Changing a minibinder against RNA polymerase subunit sigma-24

The target is RNA polymerase subunit sigma-24 from Capsulimonas.

Target sequence: MRRVAGGDASSFERLVKAHQQRLGRAAFAILGDRCAAQDAVQETMIRVWRNRAGYRRQSSLAVYLHKILRNICIDILRERSSKPAVAWDVEAVGEIPVAGGAAACELREALAWGLAQLPEEQRTIVALSEYEGFTYQEIAEIVGCPYGTVASRKYAAMDALRRSLRQWLNGEE

Starting binder sequence: MERLERIVKEAREVAREVAREIARRRDDDDDDDDDDRADLERRLIFLLLDLMLMIDILEDIIEEQRA

The two are predicted to dock like this:
């Protein structure tokens, strides 16, 4: 029995730990900063625990958690004076014997720059669809907009990312 | 066009190697107590997902240029 709304702290901790990495990936994609992403995940866990009696089974737990996470990430972004920076992890690349070609590094930086240029709504939809594997229906629930808006925002986001990477490719002349 | 196809091929090879490394780390019981290793696995997973997104975008660009 995994109904967290009943206040079972031990079951709650196991359930949230199962989702913790997914929440961290989504937060990092939105915020571009590992420390801010960890803070957002911690705040998500706190808010879910405080409101556990109010949880209803309108949607999956993953969707519910990501709704709260997104709201926290939006608040963080509103407090910033600059656009998020999405940075590749040099230390992780160093653990792979064949990874780390110069062109691959530049391409990853171009993707991070392109993601940082997107409006938050589009960046969130890319992260939820491409990194977390949510369906457009699930994303619509997470972001609170119609399904058709999710589809059009995803199309616009991918189109913008293609332009950013094409610009990088042409700039190498 | 050949440059872009070469870049995609290289990105796929990097992605396959990252995936192999993630799999090796999950099979290794000795790294459960190390926060640095758990944090590194998380970062490797995110790197893989970034590589997969890049490959998808570049393949779309290649298809546009062939059309």
């Amino acid at each position: 029995m995994r109904r967290v709304a009943g206040g079972d702290a031990s079951s709650f901790e196991r359930l949230v730990k199962a989702h913790q990495q997914r929440l961290g990936r989504a937060a990092f994609a939105i915020l571009g900063d590992r420390c801010a992403a960890q803070d957002a995940v911690q705040e998500t866990m706190i808010r879910v625990w405080r409101n556990r009696a109010g949880y209803r089974r309108q949607s999956s737990l993953a969707v519910y958690l990501h709704k709260i996470l997104r709201n926290i990430c939006i608040d963080i972004l509103r407090e910033r004076s600059s656009k998020p920076a999405v940075a590749w992890d040099v230390e992780a690349v160093g653990e792979i014997p064949v990874a780390g070609g110069a062109a691959a590094c530049e391409l990853r930086e171009a993707l991070a720059w392109g993601l940082a240029q997107l409006p938050e709504e589009q960046r969130t939809i890319v992260a939820l669809s491409e990194y977390e594997g949510f369906t457009y229906q699930e994303i619509a629930e997470i972001v609170g907009c119609p399904y058709g808006t999710v589809a059009s925002r995803k199309y616009a986001a991918m189109d913008a990312l293609r332009r950013s990477l094409r610009q990088w490719l042409n700039g190498e002349e | 066009m050949e440059r872009l196809e070469r870049i995609v091929k290289e990105a796929r090879e990097v992605a396959r190697e990252v995936a192999r490394e993630i799999a090796r780390r999950r099979d290794d019981d000795d790294d459960d107590d190390d926060d640095d290793r758990a944090d590194l696995e998380r970062r490797l997973i995110f790197l893989l997902l970034d590589l997969m997104l890049m490959i998808d975008i570049l393949e779309d660009i290649i298809e546009e240029q062939r059309a």

Every structure and outcome here reflects a computed prediction of the interface, not a laboratory measurement.

The first mutant combines E17R in the binder's first helix with L53Y in its second. Predicted binding is far weaker, and the starting design stays. E17 originally rests on target V98, and L53 sits among target L111, E130, Y131 and M158. The mutant cannot be placed reliably. A tyrosine hydroxyl may suit that partly oily pocket poorly, but either change could be responsible.

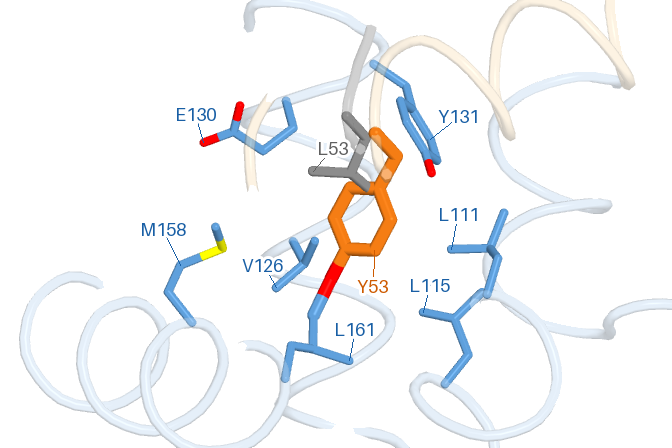
L53Y near target L111, E130, Y131 and M158, with the old side chain gray, the new one orange and target residues blue. These views use one predicted model apiece and draw its polar contacts as dashes; the discussion ignores those that don't recur across predictions.

I61D, toward the end of the second helix, is predicted to weaken binding and is dropped. Isoleucine lies against target R162 and R166, whereas the aspartate mutant has no dependable placement. An acid might seem a natural partner for arginines, but their long hydrocarbon stems may be what this position needs to cover.

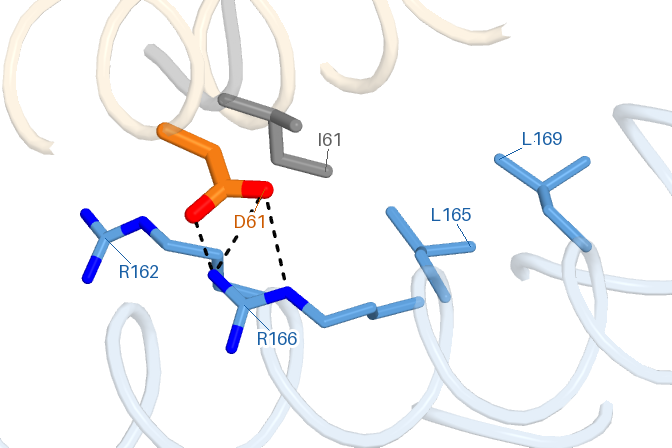
I61D beside target R162, L165, R166 and L169.

M54F, in the second helix, leaves predicted binding about the same and is not kept. Methionine touches target L107, R108 and L111. Phenylalanine keeps L107 but trades the others for L165 and W168, apparently an even exchange of nonpolar contact.

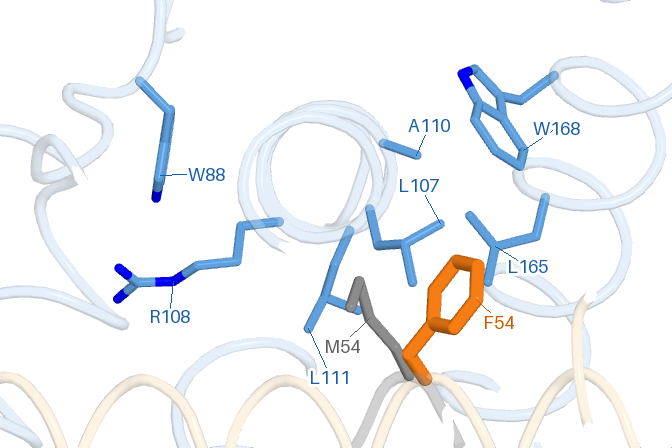
M54F among target L107, R108, L111, L165 and W168.

Pairing R25I in the first helix with L53F is predicted to be tolerated, without gain, so neither is kept. Binder position 25 loses its salt bridge to target E95, while F53 retains leucine's neighbors and adds target V126 and L161. The effects may cancel, and the pocket appears to have room for a ring.

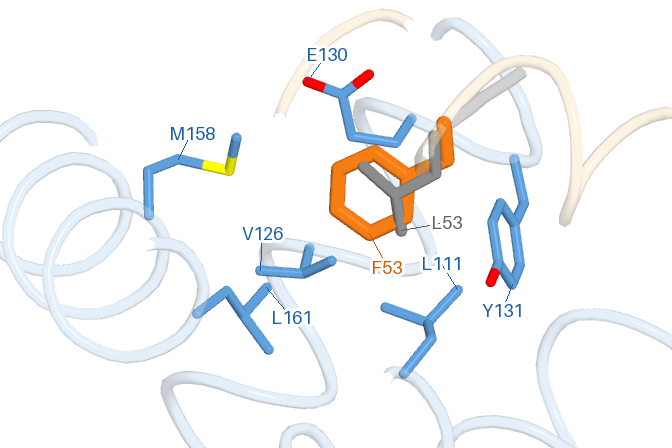
L53F among target L111, V126, E130, Y131, M158 and L161.

F46Y and D56K, both in the second helix, give a better predicted binder, which becomes the best design so far. F46 lies against target R25, F28 and Y131; Y46 keeps to R25 and hydrogen-bonds to its backbone. D56 puts a negative charge near target E130, whereas K56 forms a salt bridge with it. Turning repulsion into attraction plausibly helps, although neither change is tested alone.

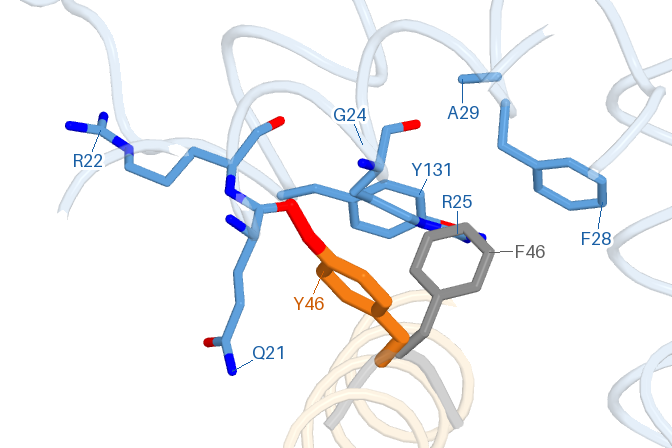
F46Y near target R25, F28, A29 and Y131.

With L49Y and L53N in the second helix, predicted binding is much weaker, and both are discarded. In the best design so far, L49 touches target Y131 and L53 touches target L111, E130 and Y131. The mutant yields no trustworthy arrangement. Burying a polar asparagine in place of leucine is a likely cost, though L49Y may contribute.

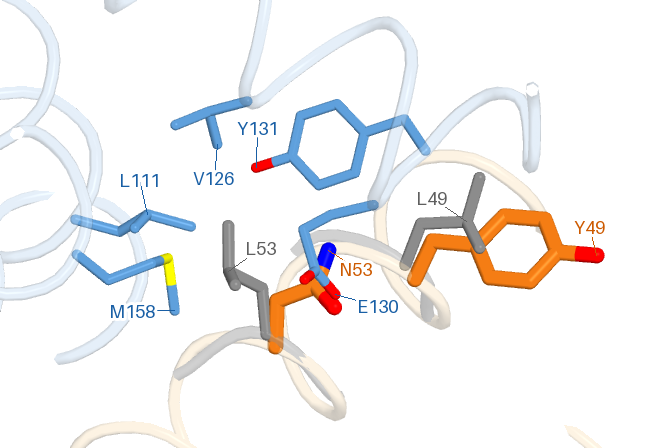
L53N and L49Y laid onto the earlier design's pose, near target L111, E130 and Y131.

L49M makes little difference to predicted binding and is set aside. Methionine preserves leucine's contact with target Y131 and also reaches target R25, while binder I61 loses touch with target R162. Either flexible, nonpolar side chain seems adequate here.

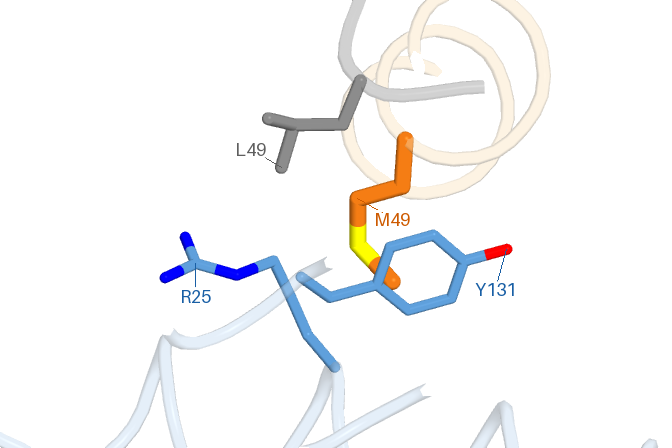
L49M beside target R25 and Y131.

Combining L49Y with E64V, near the end of the second helix, makes a poorer predicted binder, which is rejected. Y49 still meets target Y131, but valine gives up the salt bridge from E64 to target R166 and finds no lasting partner. That loss is the likelier cause. Because this mutant can be placed despite Y49, it also casts more suspicion on L53N in the earlier pair.

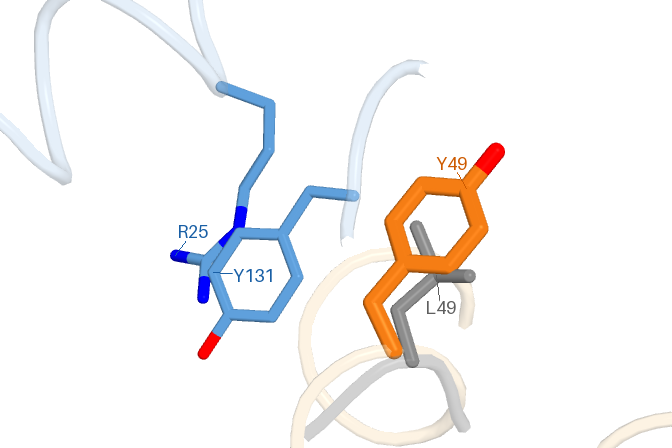
L49Y beside target R25 and Y131.

R25A, in the binder's first helix, is predicted to strengthen binding and is carried forward. By this stage the arginine has no persistent target contact, and neither does alanine. Elsewhere, binder L58 gains contact with target L165, but the local contacts do not explain the improvement.

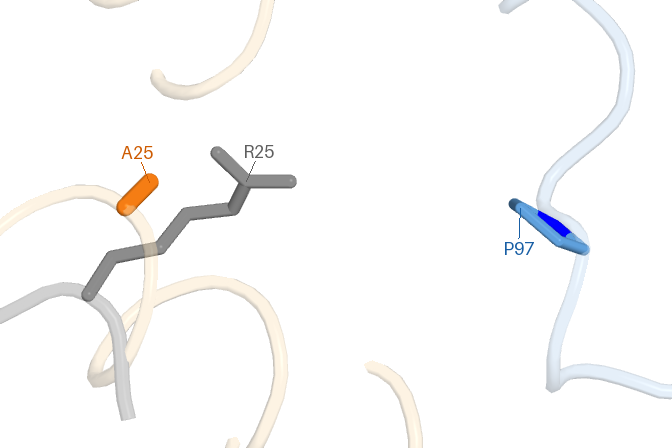
Binder R25A near target P97.

R3Y, at the start of the first helix, is predicted to be neutral and is not adopted. Arginine hydrogen-bonds to the backbone of target L169 and touches target E172, while tyrosine holds on to neither. These peripheral contacts appear dispensable.

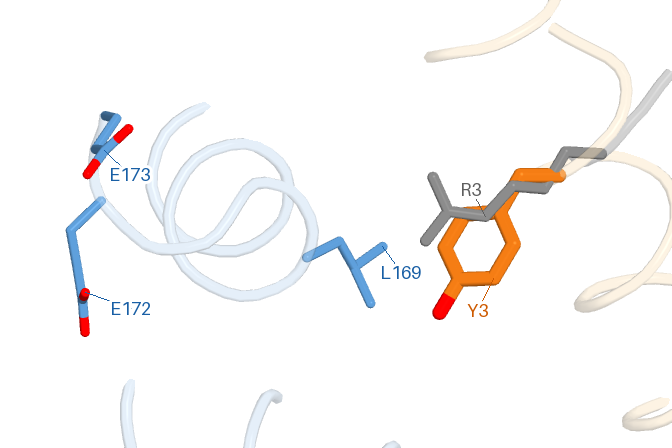
R3Y near target L169, E172 and E173.

With R42F in the second helix, predicted binding is stronger, and the change joins the best design so far. The original arginine sits close to the similarly charged target R34. Phenylalanine instead lies against target G24, R25 and R34, while binder I45 gains contact with target R25 and binder Y46 with target A29. The gain probably reflects both relief of repulsion and a flat ring covering this surface.

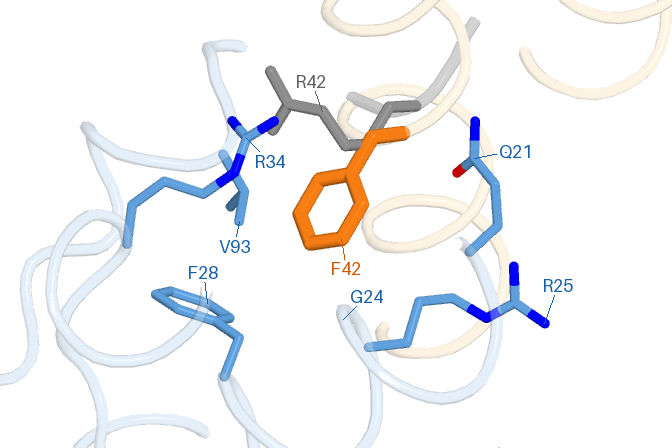
R42F among target G24, R25, F28 and R34.

L47T and M54I, both in the second helix, are together predicted to be advantageous and are kept. Threonine retains leucine's contacts with target I96 and R108 and adds a hydrogen bond to R108. Binder position 54 shifts from target A104 and L107 to L107, R108 and L111, while binder I7 loses contact with target A103 and L107. The hydrogen bond, the fit of the branched isoleucine, or both may account for the gain.

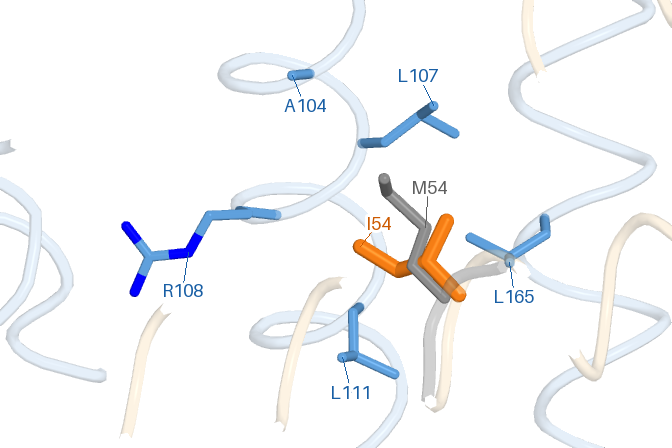
M54I among target A104, L107, R108 and L111.

D39E, early in the second helix, leaves predicted binding essentially unchanged, so D39 stays. Both acids form a salt bridge with target R34. The longer glutamate also hydrogen-bonds to target Q38, but binder R43 and T47 lose contact with target V93 and I96, respectively, perhaps offsetting it.

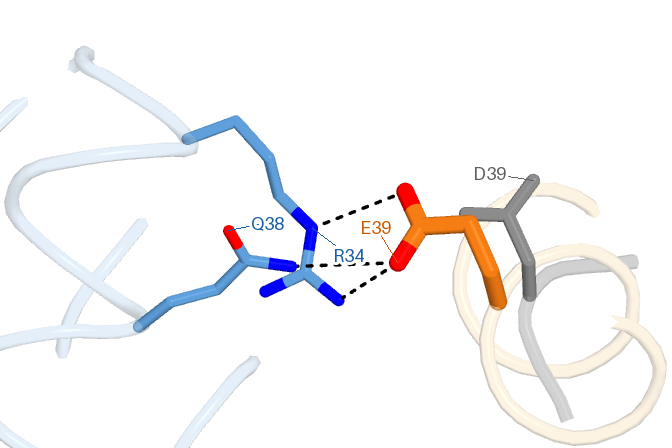
D39E beside target R34 and Q38.

The second-helix pair R43Q and D60E gives an equally good predicted binder and is not retained. R43 rests on target V93, whereas glutamine only grazes target R34 and E95. E60 preserves the salt bridge from D60 to target R162, suggesting that either acid can serve.

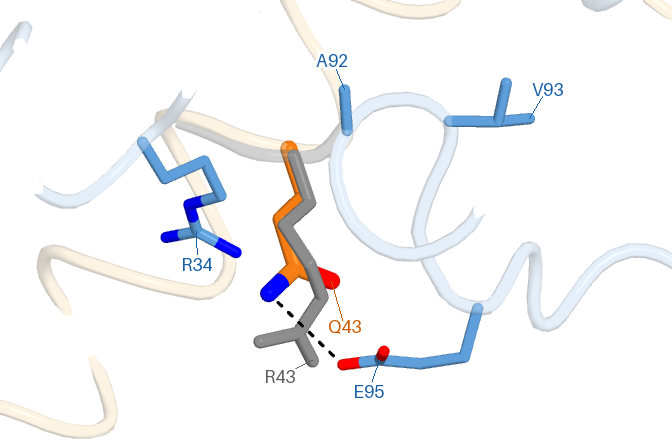
R43Q near target R34, A92, V93 and E95.

E41D with I45V, also in the second helix, is predicted to be tolerated but no better, and is left out. E41 has no stable target partner, and aspartate merely brushes target Q21. Valine touches target R25 as isoleucine does, so the interface changes little.

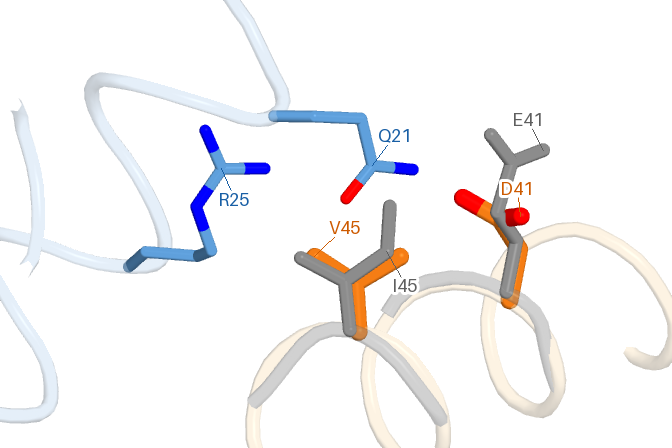
I45V and E41D near target Q21 and R25.

D50Q, midway along the second helix, has no clear effect on predicted binding and is passed over. Aspartate forms a salt bridge with target R108 and a hydrogen bond with target Y131. Glutamine loses these but hydrogen-bonds to R108 and still lies against it and target L111. New contacts from binder I7 to target W168 and binder L51 to target R108 may help compensate.

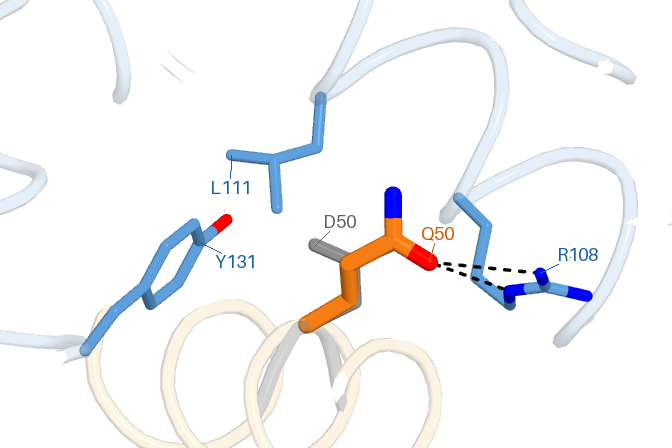
D50Q among target R108, L111 and Y131.

When D50Q is paired with A38K in the same helix, predicted binding again holds level, and neither is kept. Lysine, like alanine, hardly reaches target Q21. Q50 again replaces the salt bridge to target R108 with a hydrogen bond, suggesting that a charge is optional here.

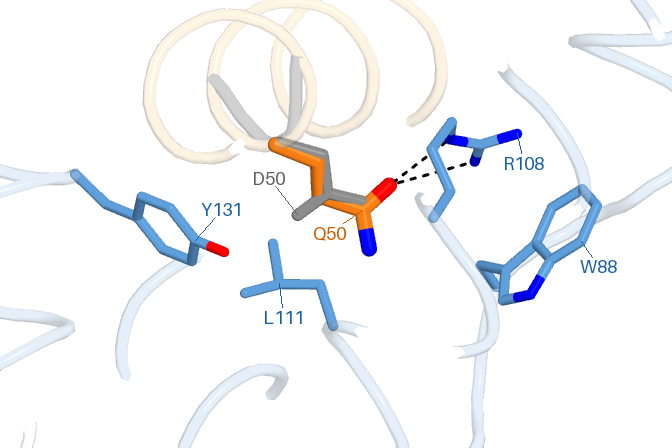
D50Q near target W88, R108, L111 and Y131.

I45V alone is predicted to be neutral, so isoleucine remains. Both side chains lean on target R25, and isoleucine's extra carbon seems to add little.

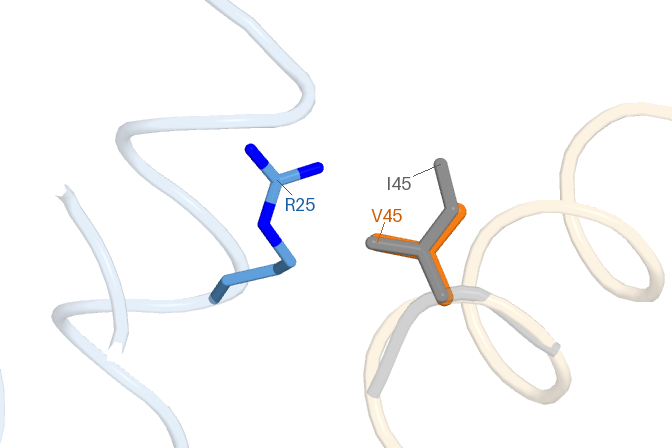
I45V beside target R25.

The best design overall carries R25A, R42F, F46Y, L47T, M54I and D56K. It is a far better predicted binder than the starting design, and its interface is modelled with confidence.

Final binder sequence: MERLERIVKEAREVAREVAREIARARDDDDDDDDDDRADLEFRLIYTLLDLMLIIKILEDIIEEQRA

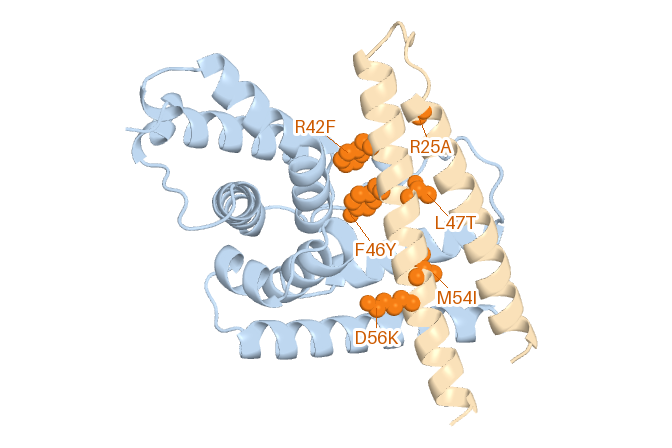
The final complex, with the target pale blue, the binder pale orange and side chains that differ from the start as orange spheres.

The predictions favor a binder whose second helix carries most of the interface along a largely nonpolar face. Aromatic F42 and Y46 cover the area around target R25 and F28, and leucine or methionine at 49 meets target Y131. Binder L53, I54, I57 and L58 cover the patch formed by target L107, L111, M158, L161 and L165, while I61 rests on target R166. Near target R108, the favored design offers hydrogen-bonding side chains: threonine at 47, tested only together with I54, and aspartate at 50, where glutamine does as well. In the first helix, alanine is preferred at 25 for reasons the contacts leave open.

Around this face, the predictions favor complementary charges: acids at binder 39, 60 and 64 opposite target R34, R162 and R166, and lysine at 56 opposite target E130. They argue against arginine at 42 and aspartate at 61. With less certainty, because the changes come in pairs, they also argue against an acid at 56, a polar group at 53 and removing the acid at 64.